Ranking antibody variants against a Paenibacillus dehydratase

The target is 4a-hydroxytetrahydrobiopterin dehydratase from Paenibacillus. Its site is mostly helical, mixing charged side chains with nonpolar patches.

Target sequence: MQFMEEELREQVSKLEGWKLEQDTLVRKYMFNEYMKGIAFVDEVAAISEAFEHHPHITVDYKTVFLRLSAAEEEGLTALDIRQAHEFNEAFEKNR

Starting antibody Fv: VH: QVQLVQSGAEVKKPGASVKVSCKAFGYTFTGHIIHWVRQAPGQGLEWVGWIFPLLGVTRYAQKFQGRVTMTRDTSISTAYMELSRLRSDDTAVYYCARMEEIDNPKEKDYWGQGTMVTVSS VL: DIQMTQSPSSVSASVGDRVTIACQASQSVILFLNWYQQRPGKAPQLLIYKASSLYSGVPSRFSGSGSGTDFTLTINSLQPEDFATYYCQQLLYGPYTFGGGTKLEIK

Predicted complex (target, then binder):
């Protein structure tokens, strides 16, 4: 068992609003205004391009779901943790 | 080859503003975060913030929130950092840098030459 | 904010010596820890990324180790050109804070 995997799982437990569903990080983001959710998605897209790591994005009216799934055999990575923090910052900026 | 070229030294009085430019060469400007880092004489490095040029998304260290504005002009591949209400302890060399690389930063860590900003009465 | 503490603040050593520099984060940064060398009058240059990965063109006498909160930069067989100041930086949580630096003086 790798020491790094235990550290990554501890980090997930500290991520505001994120849950680990098997090797996929997921978070729901709720907005009072539809267009703030869209502005958030734009920033998520920009961050994803900057880090070359792209979540699955679902927009359901005023609710945005992000899923950071591992590549088939990689599992949870440190990049997923860092990117989830950046998406939370984007949420705070656009809420 | 990738290069970041900054504007020249500035001397300012307290209360003024300064705007430092950082022109990028040799890569797709909009595709990479530009960080700004400063270093007061004889002191360590201090992260100021970053901008992602594609959409102009910014992040600032809380210490600078309300005094710093980072912008860019994608038509000339140039990032800017403006610091207002200058004080003597803002005297520093200001660097722009491309330091973000999650997977493999080989060939991707680039720093501008630095811009000295002196704030004196 | 994640505080980054470097020790020692300065070290004096001879050519050929082994030097170690420590960096401690106030909370885990996983592996998001870079090491930089800054020579007088120059911009910093990346040495080590992701705690232990050697940046392109950096001599193999440099190595990094650690994860979580405790990290070490090691210079084996110190050379005259290694006279510089060394900084760690965390890149997990914004603001992306630096350590206070370690000045390496060659005897």
């Amino acid at each position: 068992m790798q020491f790094m995997e235990e550290e990554l799982r501890e980090q997930v437990s500290k991520l505001e609003g994120w849950k680990l569903e098997q090797d996929t990080l997921v978070r729901k983001y709720m907005f009072n205004e539809y267009m703030k959710g869209i502005a958030f998605v734009d920033e998520v897209a920009a961050i994803s391009e900057a880090f070359e790591h792209h979540p699955h994005i679902t927009v359901d009216y005023k609710t945005v779901f992000l899923r950071l799934s591992a590549a088939e055999e990689e599992g949870l990575t440190a990049l997923d943790i860092r990117q989830a923090h950046e998406f939370n910052e984007a949420f705070e900026k656009n809420r | 080859q990738v290069q970041l070229v900054q504007s020249g030294a500035e001397v300012k009085k307290p209360g003024a503003s300064v705007k430092v430019s950082c022109k990028a060469f040799g890569y797709t400007f909009t595709g990479h975060i530009i960080h700004w880092v400063r270093q007061a004489p004889g002191q360590g490095l201090e992260w100021v913030g970053w901008i992602f040029p594609l959409l102009g998304v910014t992040r600032y260290a809380q210490k600078f929130q309300g005094r710093v504005t980072m912008t860019r002009d994608t038509s000339i591949s140039t990032a800017y950092m403006e610091l207002s209400r200058l004080r003597s302890d803002d005297t520093a060399v200001y660097y722009c840098a491309r330091m973000e690389e999650i997977d493999n930063p080989k060939e991707k860590d680039y720093w501008g030459q630095g811009t000295m900003v002196t704030v004196s009465s | 904010d994640i505080q980054m503490t470097q020790s020692p603040s300065s070290v004096s050593a001879s050519v050929g010596d082994r030097v170690t520099i420590a960096c401690q984060a106030s909370q885990s940064v996983i592996l998001f820890l870079n090491w930089y060398q800054q020579r007088p009058g120059k911009a910093p240059q990346l040495l080590i990324y992701k705690a232990s990965s050697l940046y392109s063109g950096v001599p193999s006498r440099f190595s990094g180790s650690g994860s979580g909160t405790d990290f070490t930069l090691t210079i084996n067989s110190l050379q005259p050109e290694d006279f510089a100041t060394y900084y760690c930086q965390q890149l997990l949580y914004g603001p992306y804070t630096f350590g206070g630096g370690t000045k390496l003086e060659i005897k």

Binder residues carry HC (heavy chain) or LC (light chain); unprefixed residues belong to the target. Numbering is sequential along each chain. All structures and binding effects here are computed, not measured.

Problem: Would I regret ordering HC L55D with LC L31V?

Solution: Probably; predicted binding is far worse than the start's, with no reliable pose. HC Leu55 rests on Ala46, and aspartate there may be repelled by nearby Asp42 and Glu43. LC Leu31 has no stable contact, but its replacement could contribute.

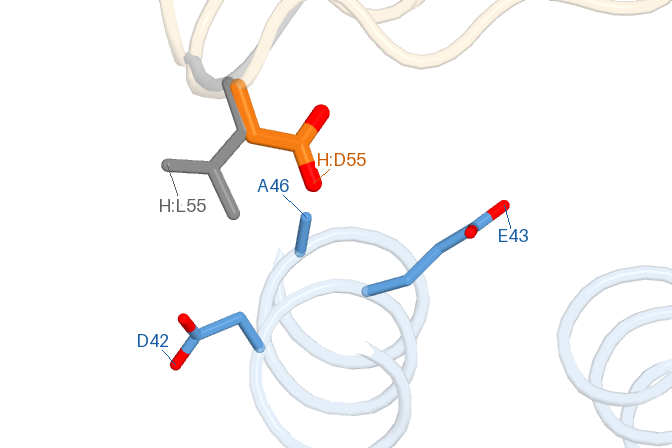
HC L55D overlaid on the earlier pose, with the old side chain gray, the new orange, and target Asp42, Glu43 and Ala46 blue. Here and below, any dashes link polar atoms that lie close in one sampled model; the text goes by what most predictions agree on, which may be fewer bonds.

Problem: Is weaker binding predicted for HC I102S with LC Y93K?

Solution: No, better binding is predicted, and both carry forward. HC Ile102 lies against Phe51, Leu79 and Arg82, whereas serine only grazes Phe51. LC Lys93 still touches His85 but lacks the tyrosine's hydrogen bond. LC Phe32 gains Leu79, perhaps because serine leaves room, though neither replacement is tested alone.

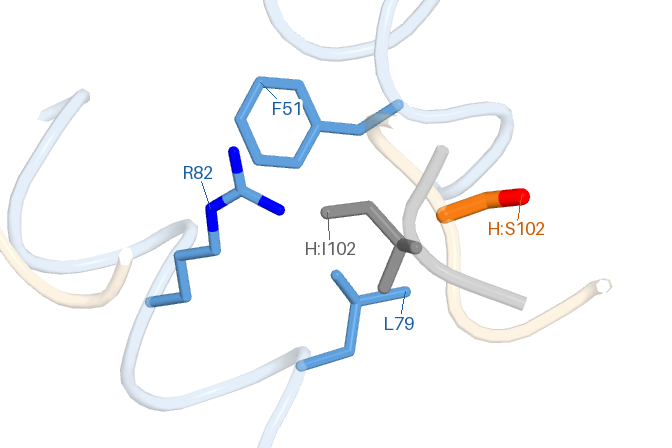
HC I102S with Phe51, Leu79 and Arg82.

Problem: How does HC R59Y with HC S102L compare with the running best?

Solution: It is predicted to underperform badly. HC Arg59 forms salt bridges with Glu43 and Glu86, which tyrosine cannot, and the candidate has no dependable pose. Lost charge is a plausible cause, but this pair cannot separate it from the leucine's bulk.

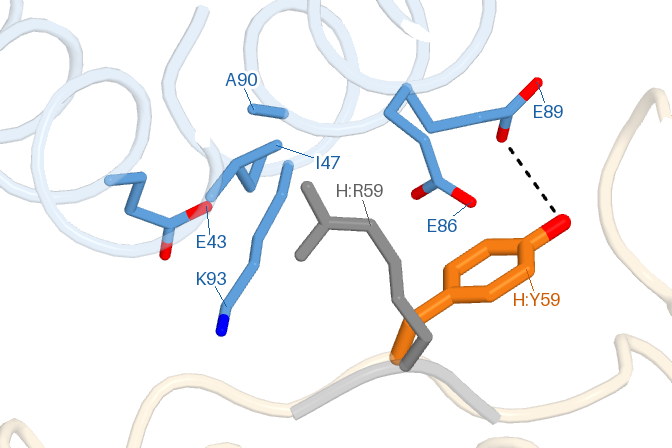
HC R59Y with Glu43, Glu86 and Glu89.

Problem: Is HC F52L predicted to be worse at binding than the running best?

Solution: No, it is modelled as better and is kept. Leucine retains the ring's contacts with Ala46 and Ala50 while giving up Glu49. HC Leu54 now reaches Ala46 and Glu49, and HC Leu55 reaches Asp42, though HC Val57 leaves Ala46. A smaller hydrophobe may let the loop settle against the helix.

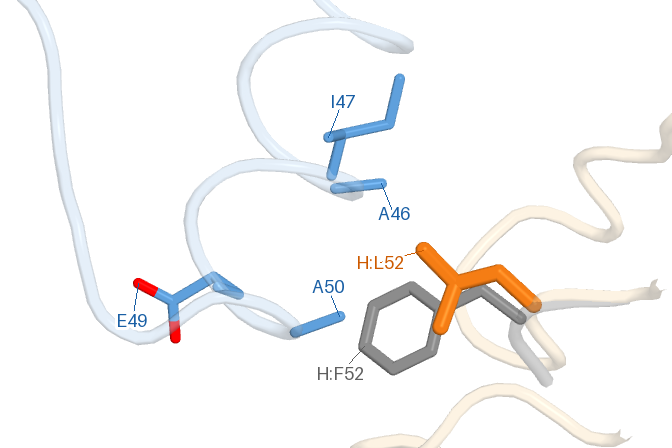
HC F52L with Ala46, Ile47, Glu49 and Ala50.

Problem: Is HC D103Q an upgrade or a downgrade?

Solution: Neither; it is a predicted sideways move and is not kept. Glutamine preserves aspartate's contact with Leu79, touches His53 and hydrogen-bonds to Asp80. The new bond may merely replace one to water.

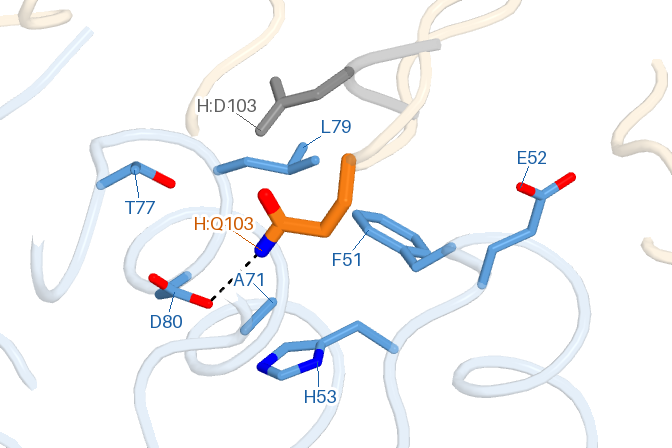
HC D103Q with His53, Leu79 and Asp80.

Problem: I need a binder at least as good as the running best. Does LC I30Y clear that bar?

Solution: No, it is predicted to fall short. Isoleucine nestles among Phe3, Gln11, Ala78 and Ile81, while tyrosine keeps only Ala78 and meets Glu7. LC Leu92 also loses His85. The ring seems a poor shape for this patch.

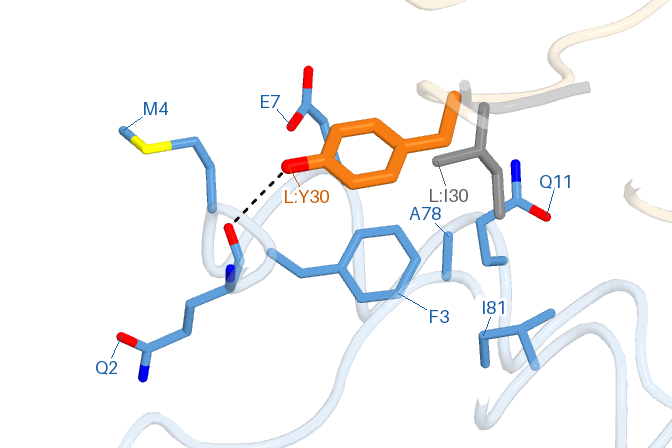
LC I30Y with Phe3, Glu7, Gln11, Ala78 and Ile81.

Problem: Is LC L92Y something I'd regret ordering?

Solution: Not really; computed binding is about the same, and leucine stays. Tyrosine keeps the packing against Arg82 and His85, adds Ile81, and hydrogen-bonds to Gln11 and His85. The position appears to have room for a ring, but extra contacts need not bring a gain.

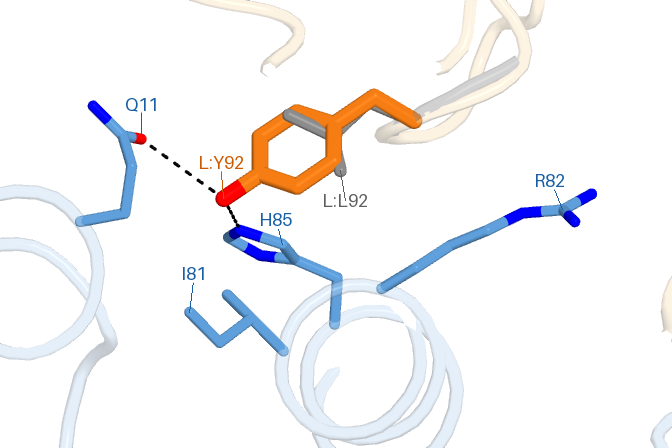
LC L92Y with Gln11, Ile81, Arg82 and His85.

Problem: Is LC I30D expected to bind less well than the running best?

Solution: Yes, weaker binding is predicted. Aspartate holds Phe3 and Ala78, loses Gln11 and Ile81, and brings negative charge near Glu7. Tyrosine loses Gln11 and Ile81 too, suggesting that isoleucine's fit matters beyond any repulsion.

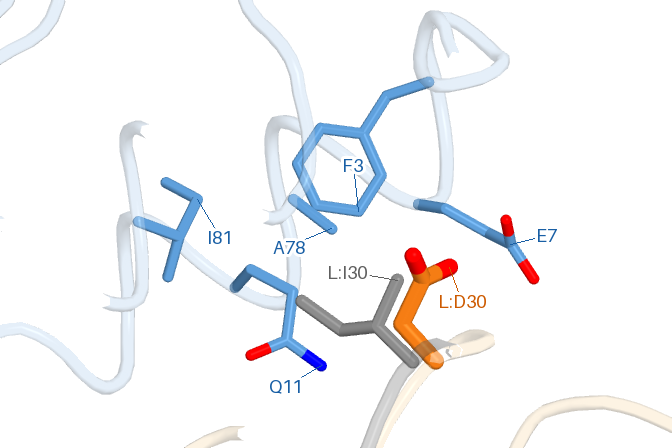
LC I30D with Glu7, Gln11, Ala78 and Ile81.

Problem: How does HC E100I fare against the running best?

Solution: It is predicted to outperform it by far, and takes its place. Both side chains only brush Arg82, and HC Asn104 gains contact with Glu52. These contacts do not explain so large an effect.

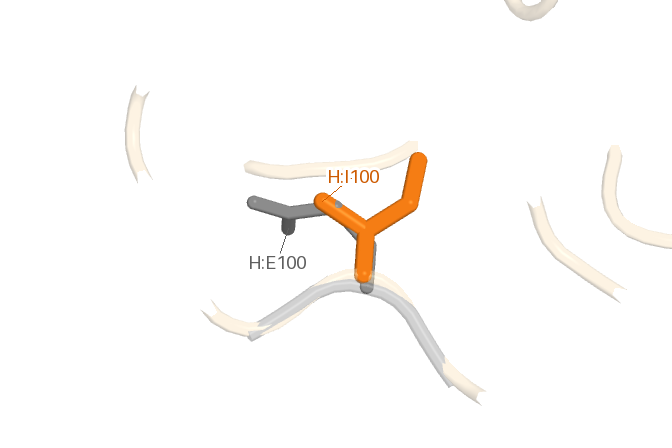
HC E100I, with no target residue near enough to draw.

Problem: Is the candidate with HC L54F and HC D103R expected to be a poorer binder?

Solution: Yes, it is modelled as worse. HC Arg103 keeps Leu79 and adds a salt bridge to Asp80 and a hydrogen bond to Thr77. However, HC Phe54 only skims Ala46, where leucine packs, and HC Glu101 loses Phe51 and its backbone hydrogen bond to Arg82. The losses may outweigh the gains, and either replacement could be responsible.

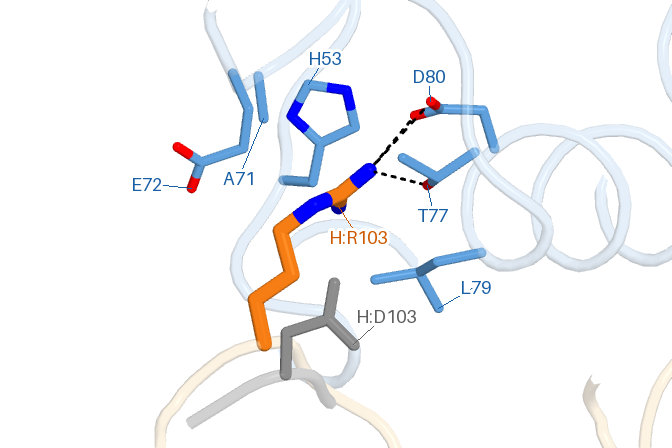
HC D103R with Ala71, Thr77, Leu79 and Asp80.

Problem: Is HC I33L with LC L31D an upgrade or a downgrade?

Solution: A predicted upgrade, and both are kept. HC residue 33 shifts from Ala50 to Phe51, while LC residue 31 trades Met1 for a glancing touch on Ala78. LC Tyr96 gains packing and a hydrogen bond with Arg82. Leucine's branching may suit Phe51, but the credit cannot be divided.

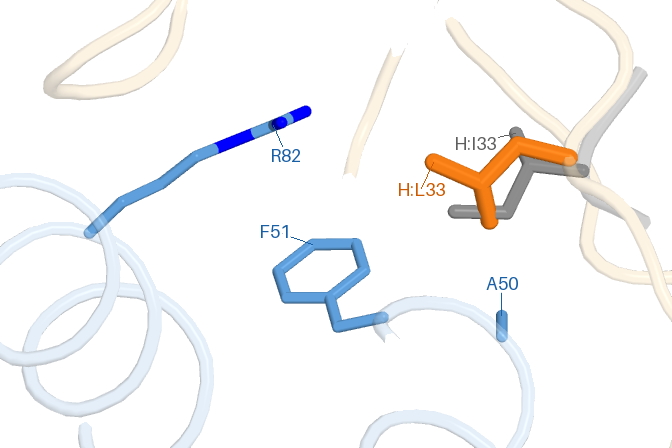
HC I33L with Ala50, Phe51 and Arg82.

Problem: Does HC L55R with LC I30L at least match the running best?

Solution: No, predicted binding falls far short. HC Leu55 lies against Asp42 and Ala46, whereas arginine finds no lasting partner. LC Leu30 keeps Gln11 but loses Ala78 and Ile81. Both chains give up nonpolar packing, so either could account for the drop.

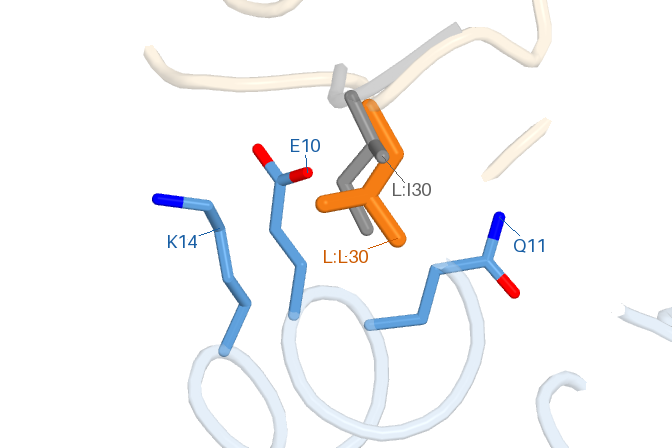
LC I30L with Glu10, Gln11 and Lys14, the old binder overlaid on the new pose.

Problem: Would I regret ordering LC F32N?

Solution: Probably; predicted binding gets worse. Phenylalanine spans Ala78, Leu79 and Arg82, while asparagine reaches only Ala78, hydrogen-bonding to its backbone. HC Leu33 and HC Glu101 also lose Phe51. The polar bond apparently cannot replace the ring's broad surface.

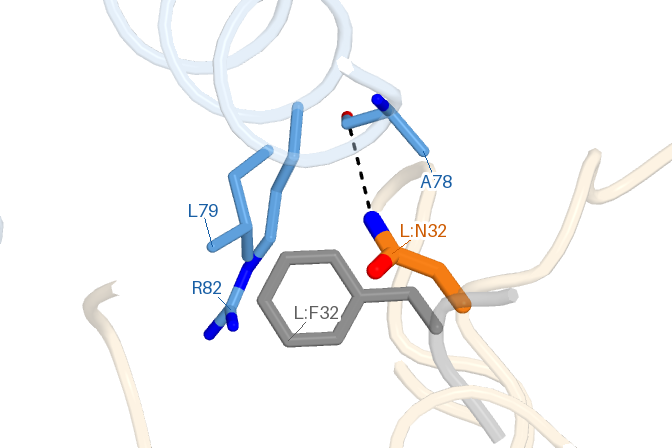
LC F32N with Ala78, Leu79 and Arg82.

Problem: Is weaker binding predicted for HC W50K with HC S102I?

Solution: Yes, much weaker binding is predicted. HC Trp50 leans on Glu86; lysine forms a salt bridge there but sits near positive Arg82. HC Ile102 gains Leu79 and Arg82 in place of Glu52, while HC Leu52 loses Ala46 and Ile47. Repulsion, crowding or both may shift the binder.

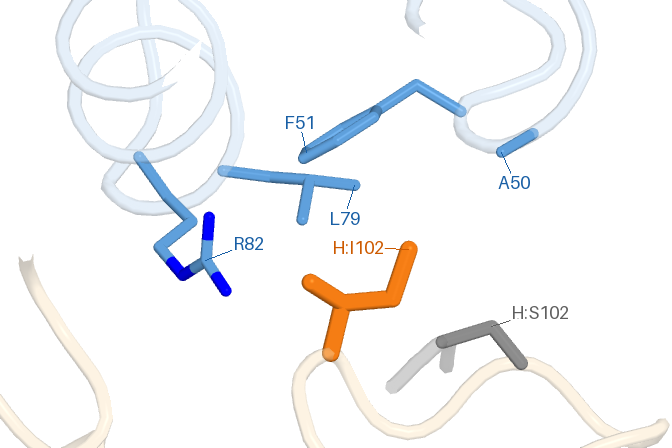
HC S102I with Phe51, Leu79 and Arg82, the old binder overlaid on the new pose.

Problem: How does HC V57A compare with the running best?

Solution: It is expected to roughly match it, so valine stays. Alanine still touches Glu43, suggesting that valine's extra bulk contributes little.

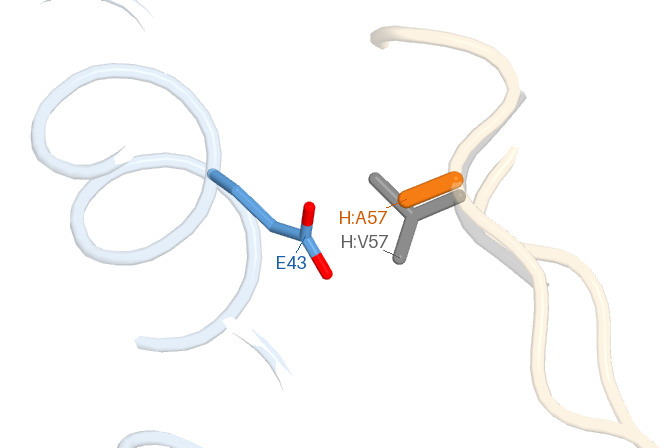
HC V57A with Glu43.

Problem: Is HC W50D with LC L91H predicted to be worse at binding?

Solution: Yes, it is computed to be far worse. LC His91 keeps leucine's contacts with Arg82 and adds a hydrogen bond. HC Asp50 loses the packing on Glu86, and HC Leu33 leaves Phe51, as in the HC Lys50 candidate. Losing the tryptophan is the likely common cause, although it is never isolated.

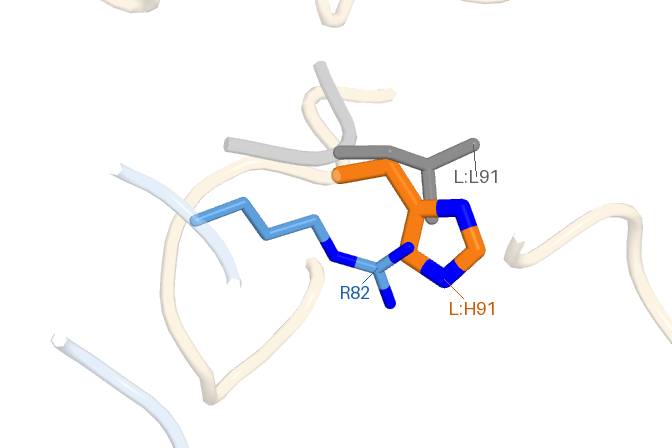
LC L91H with Arg82.

Problem: Is HC R59Y alone an upgrade or a downgrade?

Solution: A large predicted downgrade, with no trustworthy pose. Arginine pairs with Glu43 and Glu86, hydrogen-bonds to the Glu86 backbone and lies along Glu89. Neutral tyrosine presumably cannot satisfy this acidic cluster, and it suffices for a steep drop without HC S102L.

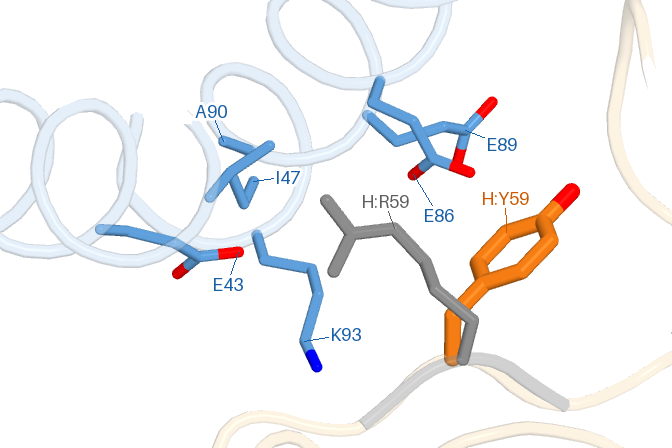
HC R59Y overlaid on the earlier pose, with Glu43, Glu86 and Glu89.

The best candidate overall carries HC I33L, F52L, E100I and I102S, with LC L31D and Y93K. It is predicted to bind far better than the start, through a confidently modelled interface.

Final sequence: VH: QVQLVQSGAEVKKPGASVKVSCKAFGYTFTGHLIHWVRQAPGQGLEWVGWILPLLGVTRYAQKFQGRVTMTRDTSISTAYMELSRLRSDDTAVYYCARMIESDNPKEKDYWGQGTMVTVSS VL: DIQMTQSPSSVSASVGDRVTIACQASQSVIDFLNWYQQRPGKAPQLLIYKASSLYSGVPSRFSGSGSGTDFTLTINSLQPEDFATYYCQQLLKGPYTFGGGTKLEIK

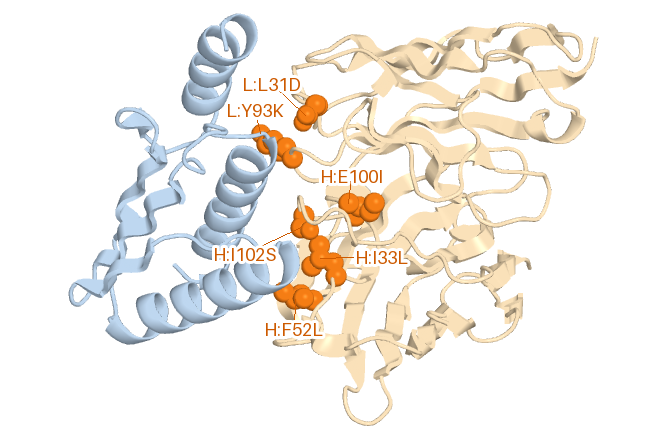
The final complex, with the target pale blue, the binder pale orange and side chains that differ from the start as orange spheres.

The predictions favor arginine at HC 59, facing Glu43 and Glu86, together with well-fitted nonpolar packing. That means isoleucine at LC 30 against Gln11, Ala78 and Ile81, phenylalanine at LC 32 across Ala78, Leu79 and Arg82, and leucine at HC 52 against Ala46, Ile47 and Ala50. Isoleucine is strongly preferred to glutamate at HC 100, for unclear reasons. Arg82 is held by HC Glu101, the LC Leu91 backbone and LC Tyr96.

Paired replacements suggest, less firmly, leucines at HC 33, 54 and 55, tryptophan at HC 50 and a small serine at HC 102. HC 57 tolerates alanine, HC 103 glutamine and LC 92 tyrosine. The predictions discourage charge at HC 50 or 55, a ring or an acid at LC 30, and trading established packing for a new hydrogen bond or salt bridge.